The target was thioredoxin from a Bdellovibrionales bacterium.

Target sequence (residues cited without a prefix): MESFAACEKCQAVNRVNLATAQGRTPICAKCKEKLPIHAGVVTVTDKTMASLTSGSPIPVVVDFWADWCGPCKAFAPIFADVARELGGRFVFAKLDTDANPHSSARFNIRGIPSLIAFSKGKELARSSGAMPPQAFKSWLAGLAR

Starting antibody Fv (heavy chain H: and light chain L:, each numbered sequentially): VH: QVQLVQSGAEVKKPGASVKVSCKASGYDFTNLIIHWVRQAPGQGLEWIGKINSKDDETHFNQKFEDRATLTVDRSTSTVYMELSSLRSEDTAVYYCAKTRMLFVGYWGQGTTVTVSS VL: DIQMTQSPSSLSASVGDRVTITCRTSGNINGFLAWYQQKPGKAPKLLIYNADQLADAVPSRFSGSGSGTDYTLTISSLQPEDFATYYCQHSDDYSLTFGGGTKVEIK

Folding the sequences together gives this model.
């Protein structure tokens, strides 16, 4: 069961074994920096968004959030639980919109939380607002068609 | 809740430097973008520059690029703005402010800097 | 280089009035505009972001609208605490650009 993370230093996309990653933080194969993944959820930034969304061989779902956003914080455990269940089917990534303003502008994020799914650099779909677990899983299932 | 607490008022002579602090709390300081904005008496808001606490990356208003320095002390969760070669025109209230998406959402209380001979 | 023209520079109004302030930009900014309120001796306070999104704890009598190069802040029924200076703001090449301000005074 595998996911993918972009190195914050060199932007290389690395394959991550999710079972092995439970015990220690994976490192970038090229530059040996720690990869931005925790408990199956990948951190993406303004510098790594393009690399991850284009370089991942599986679809990438990005949760756009901020610390001031109550609904974002309520959705976070749902996002994490689905990431544990469906890891290997999708890369589950999060982007802090306060720390990464360029990506929120580039993808025209007006309100948060927002989800955008990507495949090979192309936007597949987006959804606004927090979702219950079953709605989120149904939304993800719809992407495979 | 984010709080930004700035250092107290300063009185300086022309040609001196001033260093204003902005201590952040209530937010993960390792990934914080802080802007500095000033306001001269009776005037509007003027952007000085910004710093990202994660990597010390800075951008400046060209007007201040040669005189302003922004630094981070991660151990105290504090950002510093230093302005050198002060003139009377630098008399203003100096604010730090945290990003909210492309904008700024949380402001410090301001620090009055008076430059007089 | 986006230039921002805020109008009027000042206005006088009574409690209960509908107040409209405009901000025009020299080029299309795609709704990436904020409005701030500033009272004398205080830091600015964010009211509206992304042209029409109400910031936390801001009363619903404040609203933002507009697109392209023309943006508006509206106060539907002016209250005594709303007498202040209002600024629009856009980010330009990782920089902040503020409008000149609109002072709202008691008539």
């Amino acid at each position: 069961m595998e996911s993918f993370a972009a190195c914050e230093k060199c932007q290389a996309v690395n394959r991550v074994n999710l079972a092995t990653a439970q015990g220690r933080t994976p490192i970038c194969a090229k530059c040996k920096e720690k990869l931005p993944i925790h408990a199956g959820v990948v951190t993406v930034t303004d510098k790594t968004m393009a690399s991850l969304t284009s370089g991942s061989p599986i679809p990438v779902v990005v949760d756009f959030w901020a610390d001031w956003c109550g609904p974002c914080k309520a959705f976070a455990p749902i996002f994490a639980d689905v990431a544990r269940e469906l890891g290997g089917r999708f890369v589950f990534a999060k982007l802090d919109t306060d720390a990464n303003p360029h990506s929120s502008a580039r993808f025209n994020i007006r309100g948060i939380p927002s989800l955008i799914a990507f495949s090979k650099g192309k936007e597949l779909a987006r959804s606004s607002g927090a979702m219950p677990p079953q709605a989120f899983k149904s939304w993800l299932a719809g992407l495979a068609r | 809740q984010v709080q930004l607490v700035q250092s107290g008022a300063e009185v300086k002579k022309p040609g001196a430097s001033v260093k204003v602090s902005c201590k952040a709390s209530g937010y993960d300081f390792t990934n914080l973008i802080i802007h500095w904005v000033r306001q001269a008496p009776g005037q509007g808001l003027e952007w000085i520059g910004k710093i990202n606490s994660k990597d010390d990356e800075t951008h400046f208003n060209q007007k201040f690029e040669d005189r302003a320095t922004l630094t981070v002390d991660r151990s105290t969760s504090t950002v510093y703005m230093e302005l050198s070669s002060l003139r009377s025109e630098d008399t203003a209230v100096y604010y730090c402010a945290k990003t909210r998406m492309l904008f700024v959402g949380y402001w410090g209380q301001g620090t009055t800097v008076t430059v007089s001979s | 280089d986006i230039q921002m023209t805020q109008s009027p520079s000042s206005l006088s109004a009574s409690v209960g009035d509908r107040v409209t302030i405009t901000c025009r930009t020299s080029g299309n900014i795609n709704g990436f505009l904020a409005w701030y309120q500033q009272k004398p001796g205080k830091a600015p306070k964010l009211l509206i972001y992304n042209a029409d999104q109400l910031a936390d704890a801001v009363p619903s009598r404040f609203s933002g609208s507009g697109s392209g190069t023309d943006y508006t802040l509206t106060i539907s029924s002016l209250q005594p605490e709303d007498f202040a200076t209002y600024y629009c703001q856009h980010s330009d090449d990782y920089s902040l650009t503020f409008g000149g301000g609109t002072k709202v005074e008691i008539k």

All structures were computer models, and effects on binding were predicted from them rather than measured.

## Round 1

Variant H:R100V+H:M101N+L:G31W behaved in the predictions as a severely compromised binder. In CDR-H3, H:R100 had rested against W68, while H:M101 had contacted W68, T97 and I109 and hydrogen-bonded to D98 through its backbone. The backbone of L:G31 had bonded to R110. The variant could not be placed reliably, although the shorter CDR-H3 side chains may have covered W68 less well. The starting sequence remained the working design.

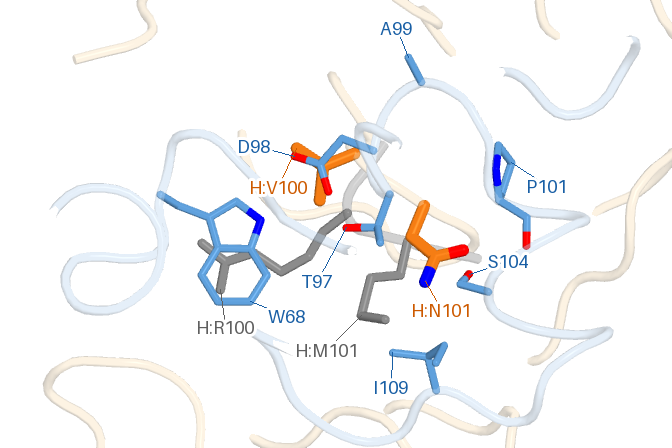
H:M101N and H:R100V laid onto the earlier pose near W68, D98 and I109, with old side chains gray, new ones orange and target residues blue. These views use one predicted model apiece and draw its polar contacts as dashes; the text follows the consensus of the predictions, so the two can differ.

## Round 2

Had H:R100Q+L:N30E been adopted, the target would have been held far more weakly, according to the model. Glutamine replaced the arginine lying against W68, and glutamate replaced a CDR-L1 asparagine whose backbone bonded to R110. An acid near R110 might seem complementary, but no dependable complex emerged to explain the loss.

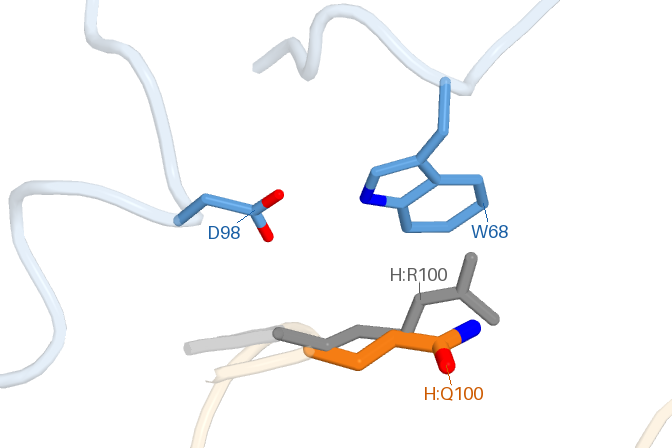
H:R100Q beside W68 and D98.

## Round 3

With H:K54E+L:Q53N, predicted recognition of the target deteriorated sharply. H:K54 in CDR-H2 had formed a salt bridge with E8, whereas L:Q53 had only grazed R110 and G111. The new binding geometry was uncertain, but repulsion between the introduced glutamate and E8 was a plausible cause.

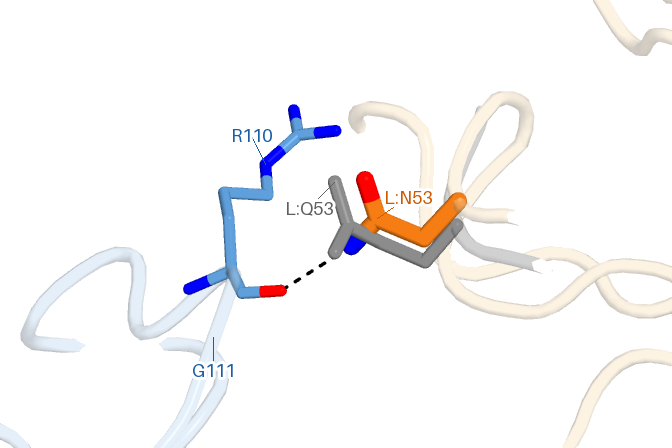
L:Q53N near R110 and G111.

## Round 4

The H:I34M+H:R100M+H:L102I change hurt predicted binding badly. H:I34 had made no persistent contact, H:R100 had met W68, and H:L102 had lain against the helical residues P101 and A105. Isoleucine branches closer to the backbone than leucine and may have fitted that helix poorly, though without a trustworthy model no single change could be blamed.

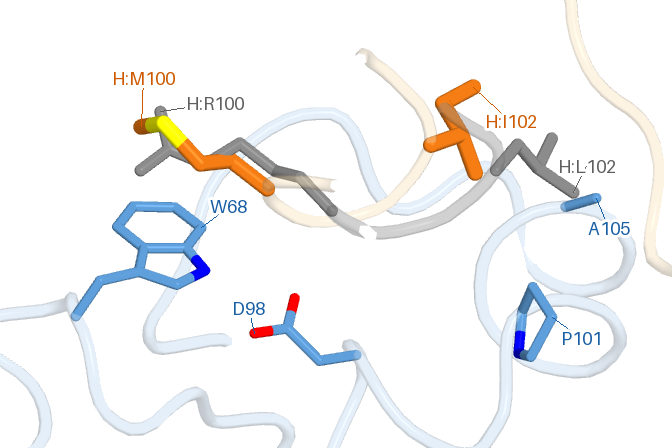
H:R100M and H:L102I with W68, D98, P101 and A105.

## Round 5

Variant H:K54R+L:G31E+L:D93P behaved as an improved binder in the model and became the working design. H:R54 preserved the salt bridge to E8. L:E31 exchanged the glycine's backbone hydrogen bond for side-chain packing and a salt bridge with R110. In CDR-L3, where L:D93 had lacked a stable contact, proline settled against P101, H102 and A105, and neighbouring L:Y94 reached H102. Both the new charge pair and the nonpolar ring against the helix could have contributed.

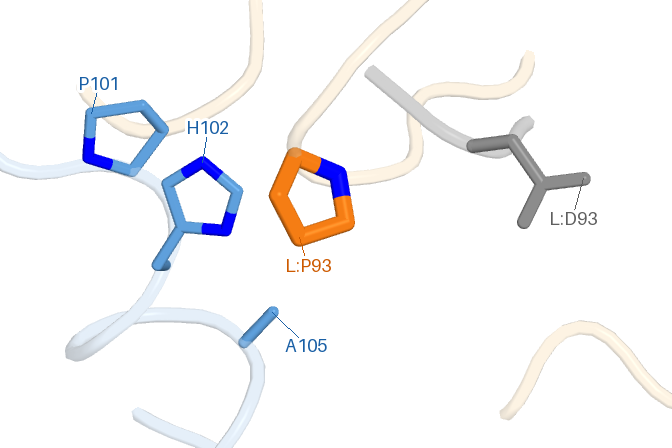
L:D93P against P101, H102 and A105, with the old binder laid onto the new pose.

## Round 6

Adopting H:I33K+H:Y106F was predicted to leave the target held much more weakly. H:I33 in CDR-H1 had sat against A99 and P101, while H:Y106 had only brushed W68. No reliable pose was obtained, but placing a charged lysine on those small nonpolar residues seemed the likelier liability.

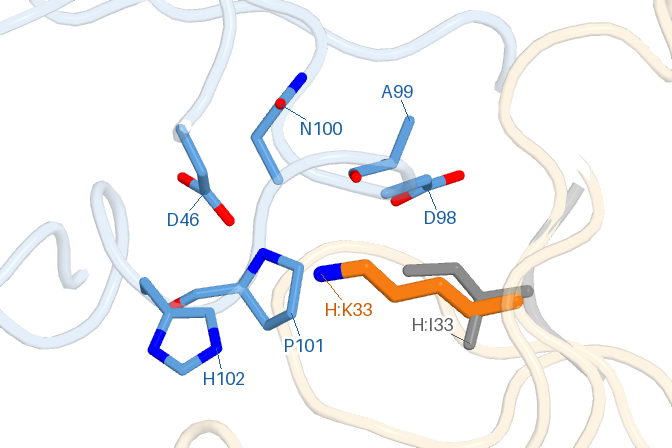
H:I33K laid onto the earlier pose near D98, A99 and P101.

## Round 7

When H:R54E+H:V104L+L:E31G was made, computed recognition deteriorated greatly, and the binding mode was left unresolved. The changes removed the side chains that formed salt bridges with E8 and R110, and enlarged H:V104, which had no lasting contact. As in round 3, an acid at H:54 accompanied a large loss, consistent with repulsion by E8, although it was never tested alone.

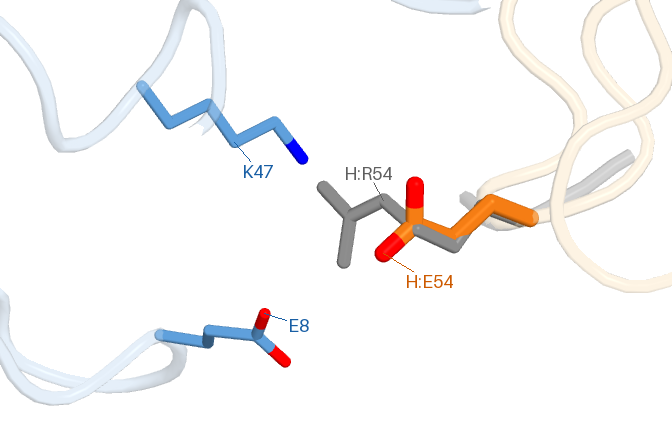
H:R54E near E8 and K47.

## Round 8

The H:T99P+H:R100M+L:F32G change helped predicted binding and was carried forward. H:M100 retained the contact with W68, whose indole ring suits a flexible nonpolar partner, so methionine alone was unlikely to explain round 4. Yet H:P99 gave up the threonine's hydrogen bond to the D98 backbone, L:G32 lost the phenylalanine's contacts with A105 and N108, and L:E31 kept only its salt bridge to R110. The contacts therefore did not explain the gain; proline may have stiffened CDR-H3 favorably.

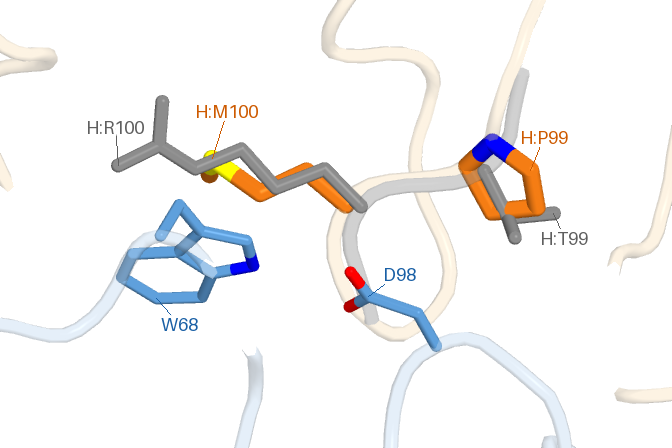
H:R100M and H:T99P beside W68 and D98.

## Round 9

Variant H:D55Y+L:E31Y+L:Q53W was modelled as a heavily compromised binder. H:Y55 hydrogen-bonded to T45 and leaned on T45 and K47, but forfeited the aspartate's salt bridge to K47. L:Y31 lost the salt bridge to R110 and found no replacement, while L:W53 remained as peripheral as the glutamine. The H:Y27 bond to D96 and the H:I33 contact with P101 also disappeared. Aromatic bulk apparently could not substitute for charge pairing at these basic residues.

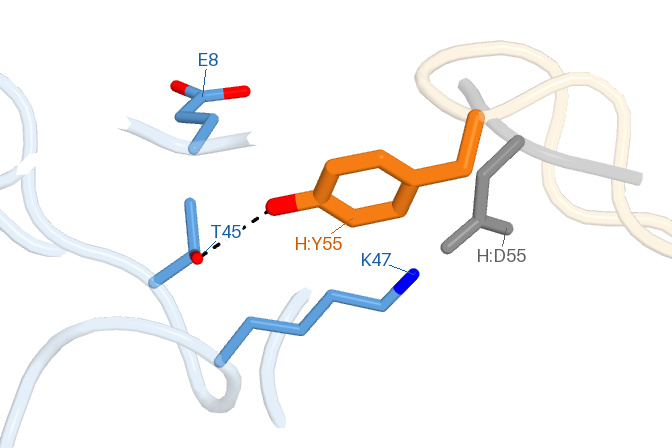
H:D55Y among E8, T45 and K47.

## Round 10

Had H:N31H+H:P99Y+H:M101K been adopted, the expected hold on the target would have been far weaker. H:N31 had been in marginal contact with D96 and A99, and H:P99 with D98, but H:M101 had engaged W68 and I109 and bonded to D98 through its backbone. The variant had no credible pose. Like asparagine in round 1, lysine at H:101 probably suited this hydrophobic patch poorly.

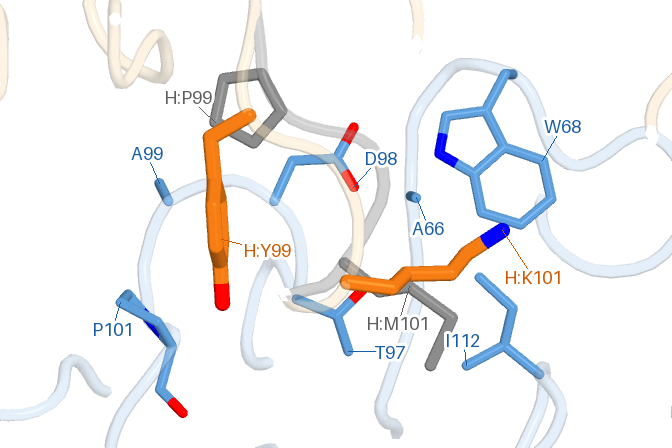
H:M101K and H:P99Y laid onto the earlier pose near W68, D98 and I112.

## Round 11

Predicted recognition deteriorated steeply with H:Y27G+H:L102F+L:P93S. Glycine removed the CDR-H1 tyrosine that contacted D67 and hydrogen-bonded to D96. The other changes altered the cover of the helix, where H:L102 had met P101 and A105 and L:P93 had also met H102. A bulkier phenylalanine and a polar serine may both have matched it less well, but the complex could not be modelled with confidence.

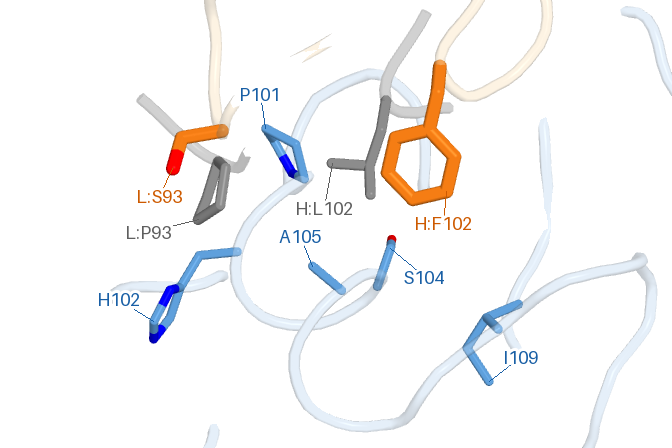
H:L102F and L:P93S beside P101, H102 and A105.

## Round 12

The H:Y27H+H:P99H+L:Q53E change hurt computed binding, though less severely. H:H27 lost the bond to D96 and scarcely reached D67. H:H99 met D98 more fully than proline had, while L:E53 lost the glutamine's faint contact with R110. H:M101 traded I109 for T97 and I112, and H:L102 left P101 and A105. The shorter side chain at H:27 and the altered CDR-H3 packing presumably outweighed the added contacts.

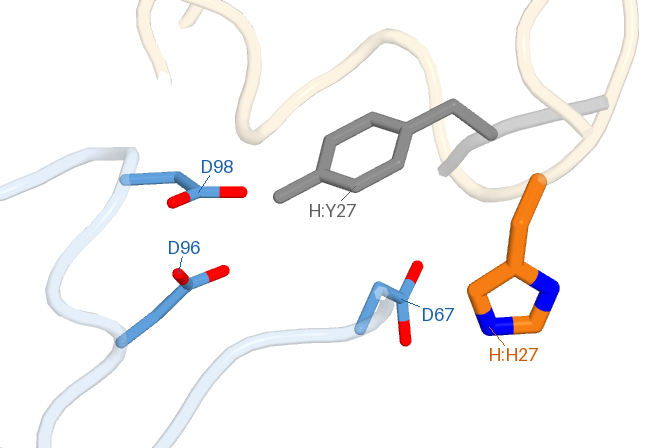
H:Y27H near D67, D96 and D98.

## Round 13

Variant H:Y27D+L:N30M behaved computationally as a greatly compromised binder, with no well-defined pose. Aspartate replaced the tyrosine beside D67 and D96, where like charges would be expected to repel. Methionine replaced L:N30, whose bond to R110 came from the backbone, making its effect harder to infer.

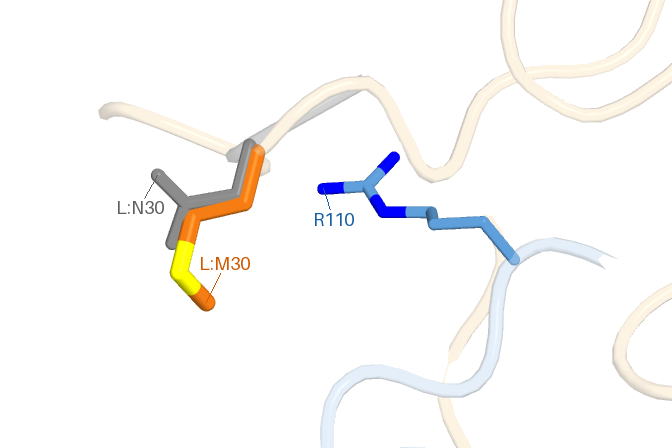
L:N30M laid onto the earlier pose beside R110.

## Round 14

With H:K50L+L:Y49M adopted, the target was predicted to be held more tightly, and this variant became the working design. H:K50 had only skimmed P101, and the framework residue L:Y49 had by then only skimmed W68; neither replacement made steady contact. Instead, H:M101 gained I112, and L:Y94 gained P101 and a hydrogen bond to D46. The benefit thus appeared indirect, perhaps from letting adjacent loops settle closer.

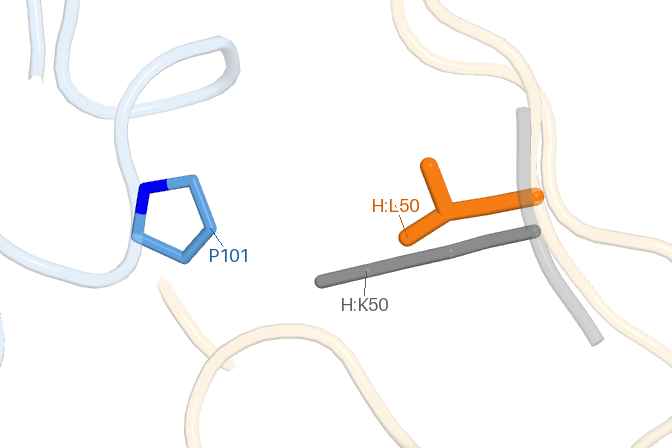
H:K50L near P101.

## The final design and the target's preferences

The best design combined the changes from rounds 5, 8 and 14, H:K50L+H:K54R+H:T99P+H:R100M+L:G31E+L:F32G+L:Y49M+L:D93P. Its interface was confidently modelled, and it was predicted to bind far better than the starting antibody.

Final sequence: VH: QVQLVQSGAEVKKPGASVKVSCKASGYDFTNLIIHWVRQAPGQGLEWIGLINSRDDETHFNQKFEDRATLTVDRSTSTVYMELSSLRSEDTAVYYCAKPMMLFVGYWGQGTTVTVSS VL: DIQMTQSPSSLSASVGDRVTITCRTSGNINEGLAWYQQKPGKAPKLLIMNADQLADAVPSRFSGSGSGTDYTLTISSLQPEDFATYYCQHSDPYSLTFGGGTKVEIK

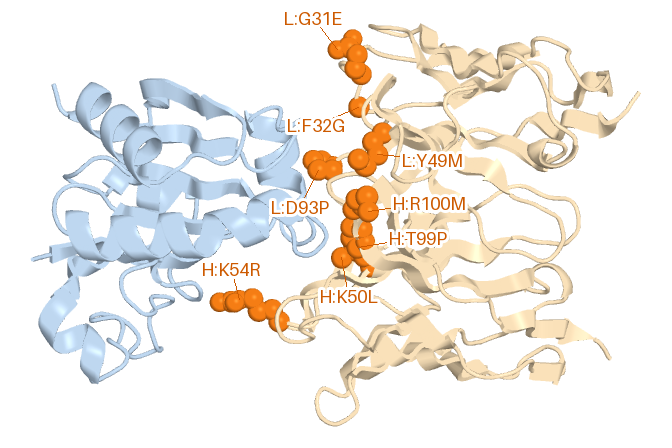
The final complex, with the target pale blue, the binder pale orange and side chains differing from the start as orange spheres.

Because changes were always combined, preferences at individual positions remained inferences. The predictions favored a nonpolar core, with methionines at H:100 and H:101 against W68, the latter also reaching I109 and I112. They favored isoleucine at H:33 against A99 and P101, and leucine at H:102 and proline at L:93 along the helix from P101 to A105.

Around this core they favored tyrosines at H:27 and L:94, hydrogen-bonded to D96 and D46, and complementary charges: H:K98 with D98, H:D55 with K47, and L:E31 with R110, which L:N30 and L:N50 also engaged. A basic residue at H:54 was preferred to an acid, although its bridge to E8 was not evident in the final model, where H:D55 lay close to that like charge.

The predictions argued against acids at H:27 or H:54, polar or charged side chains at H:33 or H:101, reshaping H:L102, and surrendering the salt bridges to K47 and R110.